Tuning an antibody Fv against an L7Ae-family protein

How do you grip a surface where leucines and a phenylalanine lie among long, positively charged arginines and lysines? A binder has to cover the greasy patches while leaving each nearby charge either a partner or access to water. That was the problem posed by this site on a ribosomal protein L7Ae/L30e/S12e/Gadd45 domain-containing protein from Verrucomicrobiota.

Target: MTEDPINKSPNKPDQSPVERLFPFALRARAVVVGESLLARLKKKLHFILITEDISEHRIEEICRQYSHLPILQCYSVESIESHFGFKNTKVLGFKKGSLAVSIHKELKKTAKRLNLERSQNNGKSAEI

Starting Fv: VH: EVTLKESGPALVKPTQTLTLTCTFSGFSDDTDLDEVGWIRQPPGKALEWLANIYLDDEKDYNPSLKNRLTISKDTSKNQVVLTMTNMDPVDTATYYCARFEYDAFDVWGQGTMVTVSS VL: DIQMTQSPSSLSASVGDRVTITCLASEDIIPVLAWYQQKPGKAPKLLIYAADNLHSGVPSRFSGSGSGTDYTLTISSLQPEDFATYYCQQRLGSPLTFGGGTKVEIK

All structures and binding effects here were computed, and only experiments could confirm them. Numbering is sequential along each chain. Binder residues carry a VH or VL label, and unlabelled residues belong to the target. Each variant was built on the best design so far and compared with it.

The first swap was VH L33D in CDR-H1, where leucine rested against R40 and L41. Predicted affinity hardly moved, so leucine stayed. The aspartate only grazed R40 and K44, and attraction to those charges may have offset the lost packing.

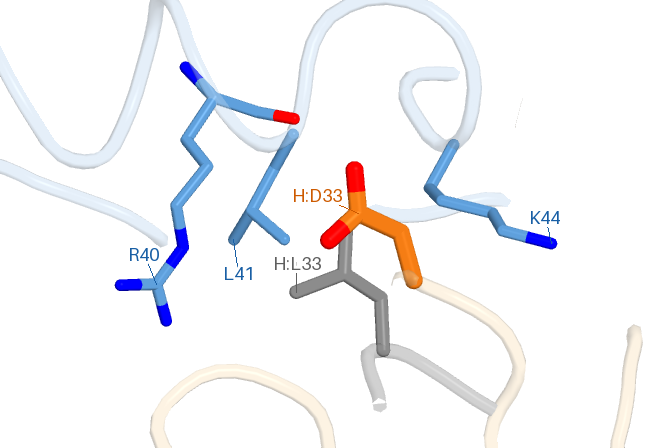
VH L33D near R40, L41 and K44, with the old side chain gray, the new one orange and target residues blue. Throughout, dashed lines are the polar contacts of just the one model drawn; the text counts only contacts that most of the models share.

VL V32T changed a CDR-L1 valine lying against S98 and L99. It ranked about level and was not kept. Threonine, similar in shape to valine, still met L99, though VL A50 lost its backbone hydrogen bond to S98.

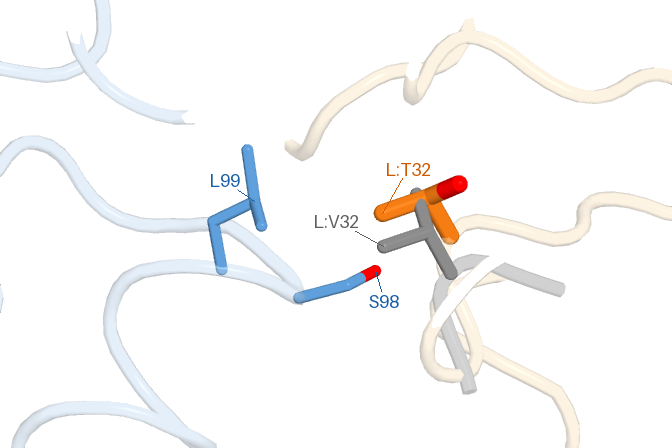
VL V32T beside S98 and L99.

VL D28W replaced a CDR-L1 aspartate that formed a salt bridge with R20. This variant was predicted to bind far more weakly and could not be placed reliably on the target. Lost charge pairing or the added bulk could have been responsible.

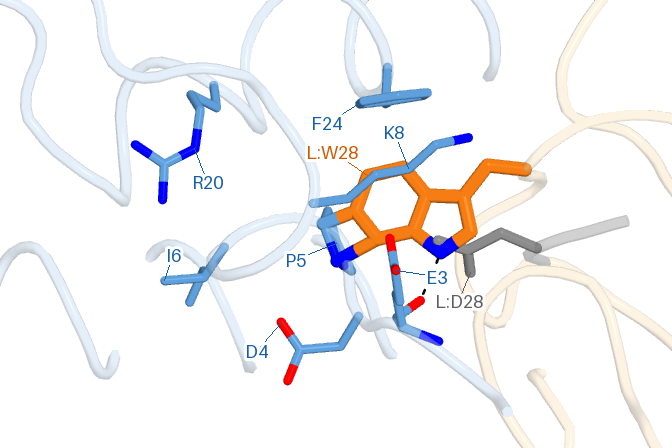
VL D28W with R20, F24 and residues near the target's N-terminus.

In CDR-L3, VL L92A shortened a leucine that touched F24 and made a backbone hydrogen bond to R27. Predicted affinity fell sharply. No dependable binding geometry emerged, suggesting that this version of the interface relied on the leucine's packing.

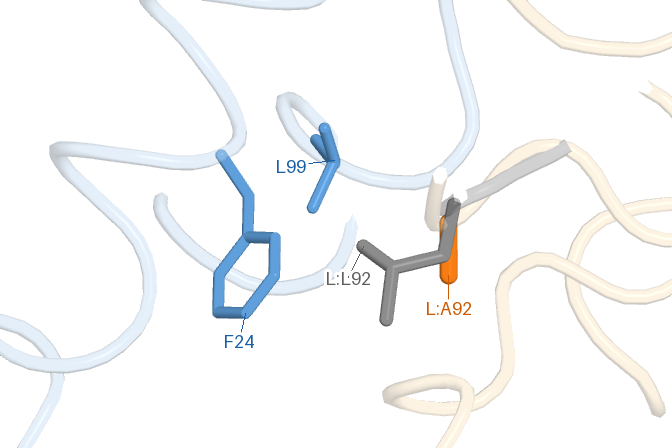
VL L92A laid onto the earlier design's pose, near F24 and L99.

Next came VH Y54S/L55V with VL P95E. The CDR-H2 tyrosine lay against R29 and the leucine against L41, while the CDR-L3 proline had no stable contact. The ranking was essentially unchanged, and the set was dropped. Valine still reached L41, but serine and glutamate found no lasting partner. New contacts, including a VH D60 salt bridge to R29, perhaps balanced losses such as the bridge from VH E35 to K95.

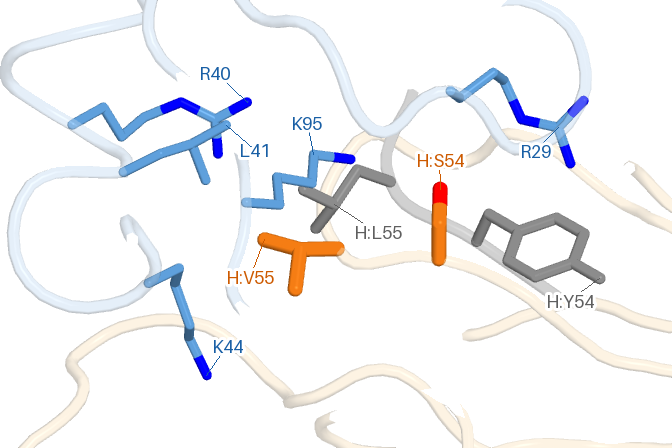
VH Y54S/L55V near R29, R40 and L41.

VL R91V removed a CDR-L3 arginine that touched A28 and hydrogen-bonded to its backbone, but sat near the positive R29. It performed about equally in silico and was set aside. Valine scarcely reached A28, so relief from repulsion may have cancelled the lost bond.

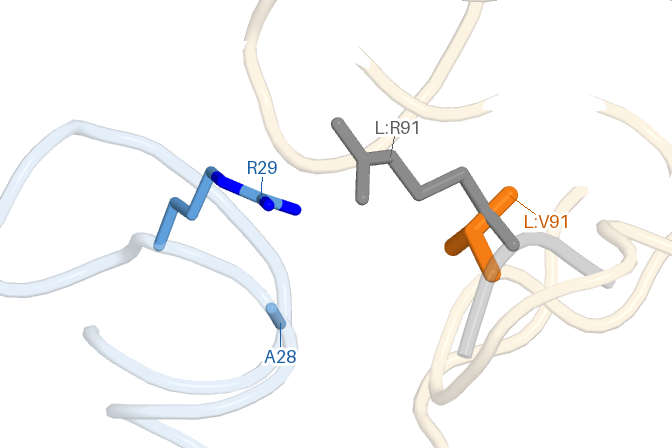
VL R91V beside A28 and R29.

VH E58Q/Y102I altered a CDR-H2 glutamate salt-bridged to R29 and a CDR-H3 tyrosine that covered K96 and G97, with a backbone hydrogen bond to S98. The pair was predicted to bind more tightly and became the best design so far. Glutamine hydrogen-bonded to R29, and isoleucine leaned on K96. The Fv also shifted, bringing VH T31 and VH D34 onto L41, with VH D34 taking over the K95 salt bridge from VH E35. That reseating may explain the gain, which cannot be assigned to either swap alone.

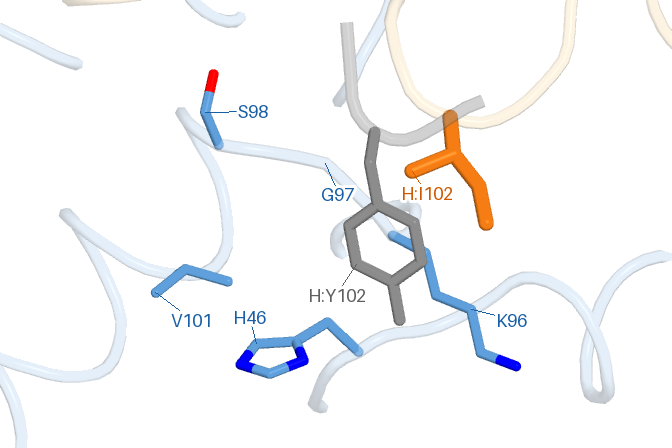
VH Y102I near K96, G97 and S98.

VH T31S/Y54G/I102Y changed residues resting on L41, R29 and K96, respectively. It ranked far lower. Tyrosine regained G97, but serine and glycine made no persistent contacts, and the binder moved, separating VH D34 from L41 and breaking the VH D60 bridge to R29. Trimming two contact side chains together plausibly cost more than the tyrosine could return.

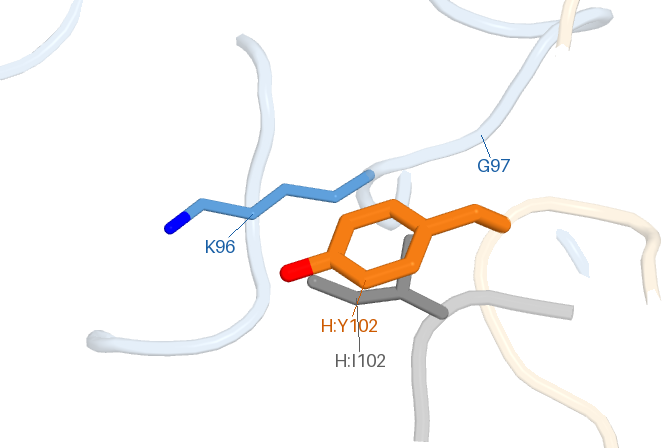
VH I102Y beside K96 and G97.

VL R91K exchanged the arginine that touched A28 and bonded to its backbone. Predicted affinity rose, and lysine was carried forward. It made the same contacts, so these do not explain the improvement, although its smaller charged group might have fitted more easily.

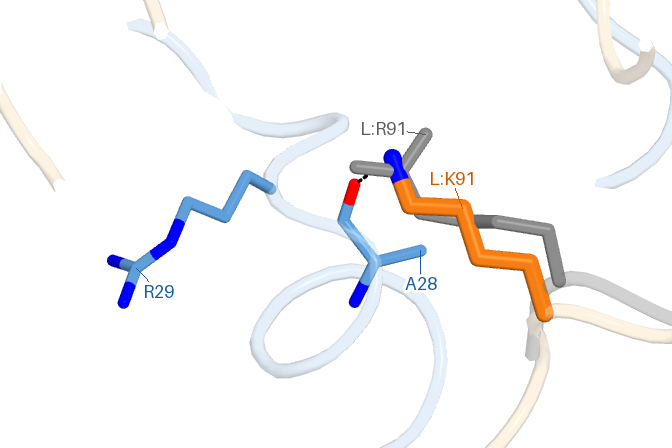
VL R91K beside A28 and R29.

VL V32T was tried on this background, where valine contacted L99. Expected binding was much the same, and valine remained. Threonine only brushed S98 and L99, suggesting that close packing here contributed little.

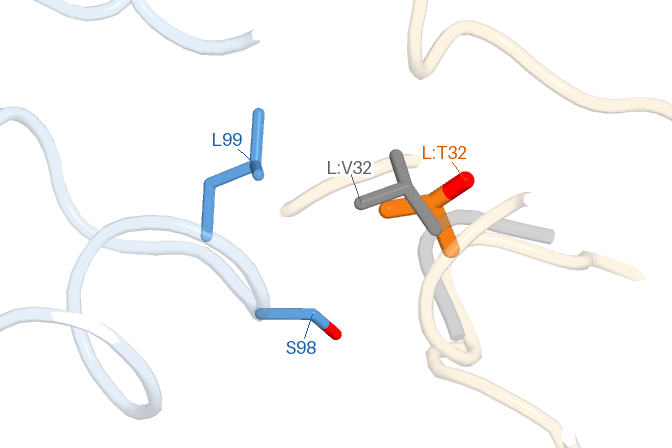
VL V32T with S98 and L99.

VH Y54I/D103Q replaced the tyrosine against R29 and a CDR-H3 aspartate that touched G97 and hydrogen-bonded to S98, including its backbone. The result was expected to be a much weaker binder, with no trustworthy placement. Carboxylates are good partners for backbone NH groups, and the tyrosine had been replaceable in an earlier combination, so losing the aspartate is a reasonable but unproven explanation.

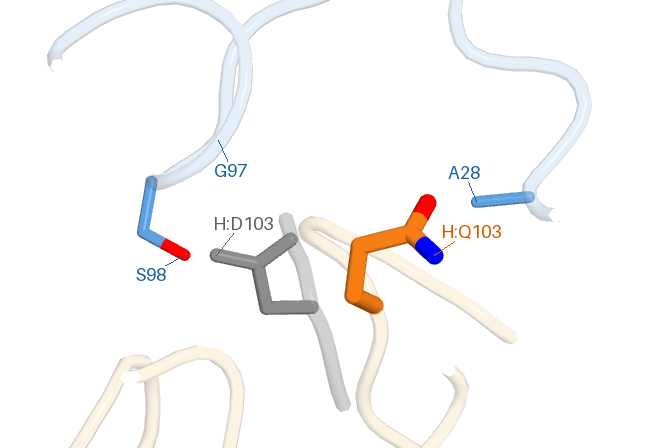
VH D103Q laid onto the earlier design's pose, near A28, G97 and S98.

VL L92A came up again, with the leucine now against F24 and L99. This time predicted affinity held roughly steady, though the swap was not adopted. Alanine still touched F24. The swaps accepted in between had apparently made the interface less dependent on a large side chain here.

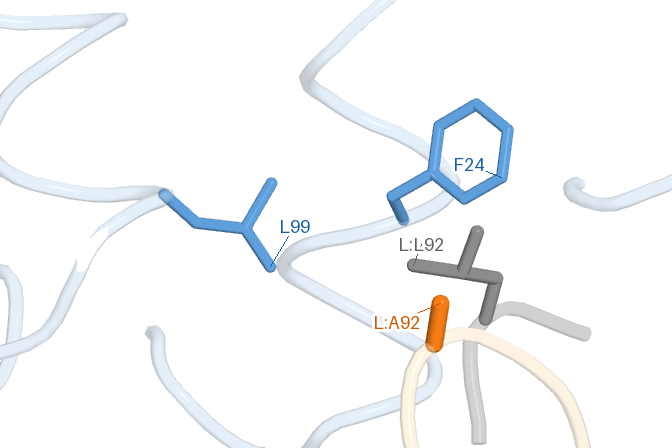
VL L92A beside F24 and L99.

VL P31N replaced a CDR-L1 proline whose backbone hydrogen-bonded to S98. It outperformed the best design so far in silico and took its place. Asparagine kept the same bond, leaving no obvious explanation in the contacts. Removing proline's ring may have let the loop settle more comfortably.

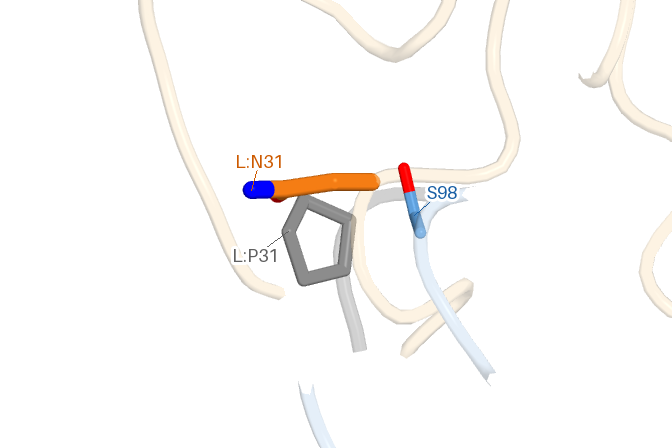
VL P31N beside S98.

VH E35D shortened a CDR-H1 glutamate that by now had no regular target partner. Predicted affinity fell steeply. The new aspartate paired with K95, while VH D34 paired with K44 and left L41, and both VH D30 and VH T31 lost contacts with R40. The new salt bridges seem to have come at the expense of the loop's overall fit.

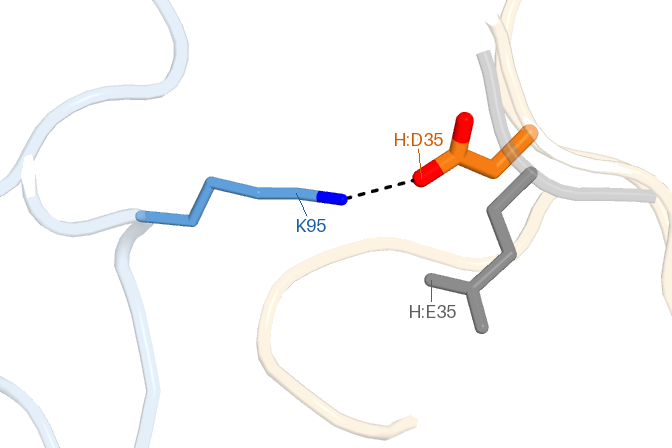
VH E35D beside K95.

VH T31A/E35D was then combined with VL V32T. The original threonine touched R40 and L41 and made a backbone hydrogen bond to K44, the glutamate lacked a partner, and the valine met L99. This variant underperformed badly in silico. Alanine had no lasting contact, aspartate again paired with K95, and VL T32 kept L99. In the shifted complex, VH D34 lost both L41 and K95, again pointing to a disturbed CDR-H1.

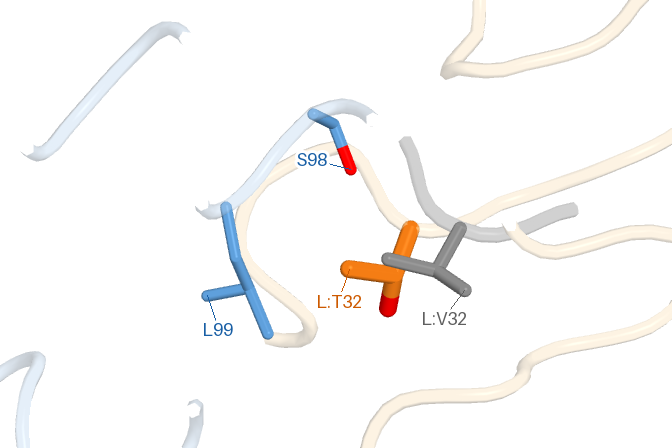
VL V32T near S98 and L99.

VH I102E with VL V32T/P95E changed the isoleucine on K96, the valine on L99 and a proline without stable contacts. The combination ranked higher, and all three swaps were kept. VH E102 lay against K96 without a modelled salt bridge, VL T32 skimmed S98 and L99, and VL E95 had no fixed partner. Since the threonine swap alone had been neutral, general attraction between the added glutamates and this basic site is a plausible reason, though neither was tested singly.

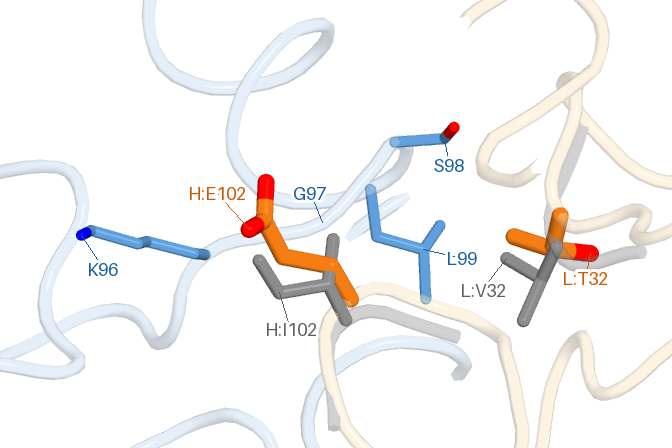
VH I102E and VL V32T along K96, G97, S98 and L99.

VH D34Q was paired with VL N31S/G93W. The aspartate touched L41 and K44 and bridged to K95, the asparagine's backbone bonded to S98, and the CDR-L3 glycine lightly contacted F24, R27 and A28. The variant was predicted to bind much more weakly. Tryptophan pressed against those same neighbours and serine preserved the backbone bond, but glutamine left L41 and offered K95 only a hydrogen bond. The lost charge, crowding by tryptophan, or both may have been to blame.

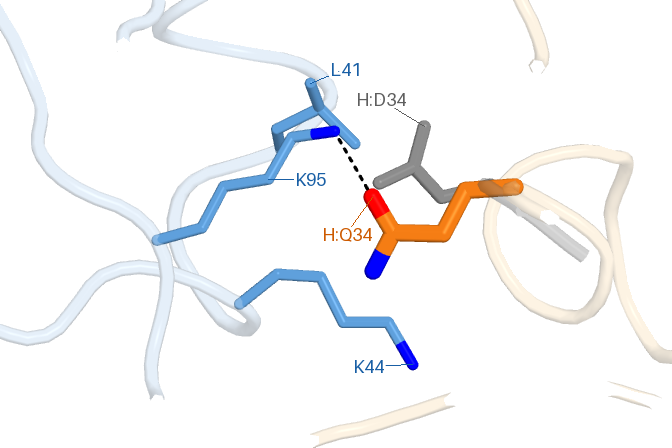
VH D34Q near L41, K44 and K95.

The best design overall carried VH E58Q/Y102E and VL P31N/V32T/R91K/P95E. It ranked far higher than the starting Fv, with a confidently predicted interface.

Final Fv: VH: EVTLKESGPALVKPTQTLTLTCTFSGFSDDTDLDEVGWIRQPPGKALEWLANIYLDDQKDYNPSLKNRLTISKDTSKNQVVLTMTNMDPVDTATYYCARFEEDAFDVWGQGTMVTVSS VL: DIQMTQSPSSLSASVGDRVTITCLASEDIINTLAWYQQKPGKAPKLLIYAADNLHSGVPSRFSGSGSGTDYTLTISSLQPEDFATYYCQQKLGSELTFGGGTKVEIK

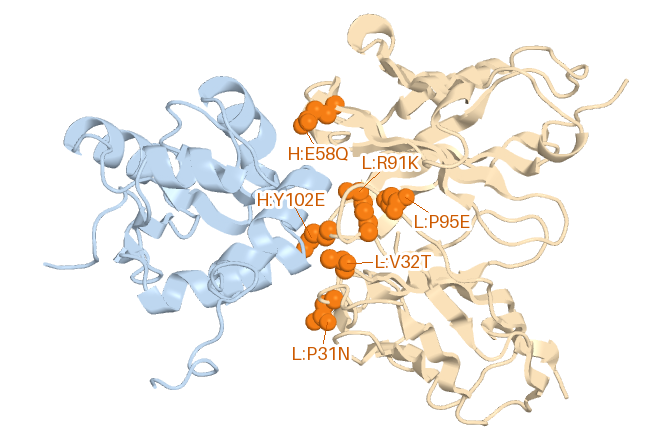
The final complex, with the target pale blue, the binder pale orange and side chains that differ from the start as orange spheres.

For this target, the predictions favored acidic side chains facing the basic ones: VH D30 with R40, VH D34 with K95, VH D60 with R29 and VH E101 with K44. Hydrophobic residues covered the greasy patches, with VH L55 on L37 and L41, VL I30 on L21, F24 and L99, and VL L92 on F24. Hydrogen bonds completed the fit, from VH D103 and the VL N31 backbone to S98, from VH Q58 to R29, and from VL K91, preferred over arginine, to the A28 backbone.

The predictions argued against tryptophan in place of VL D28, against shortening VH E35, and against combinations that trimmed VH T31 or neutralized VH D34 or VH D103. Every variant that pulled VH D34 off L41 ranked far lower, even when it gained salt bridges. They favored adding negative charge only where the existing loop packing survived, and rechecking a swap whenever the surrounding design had changed.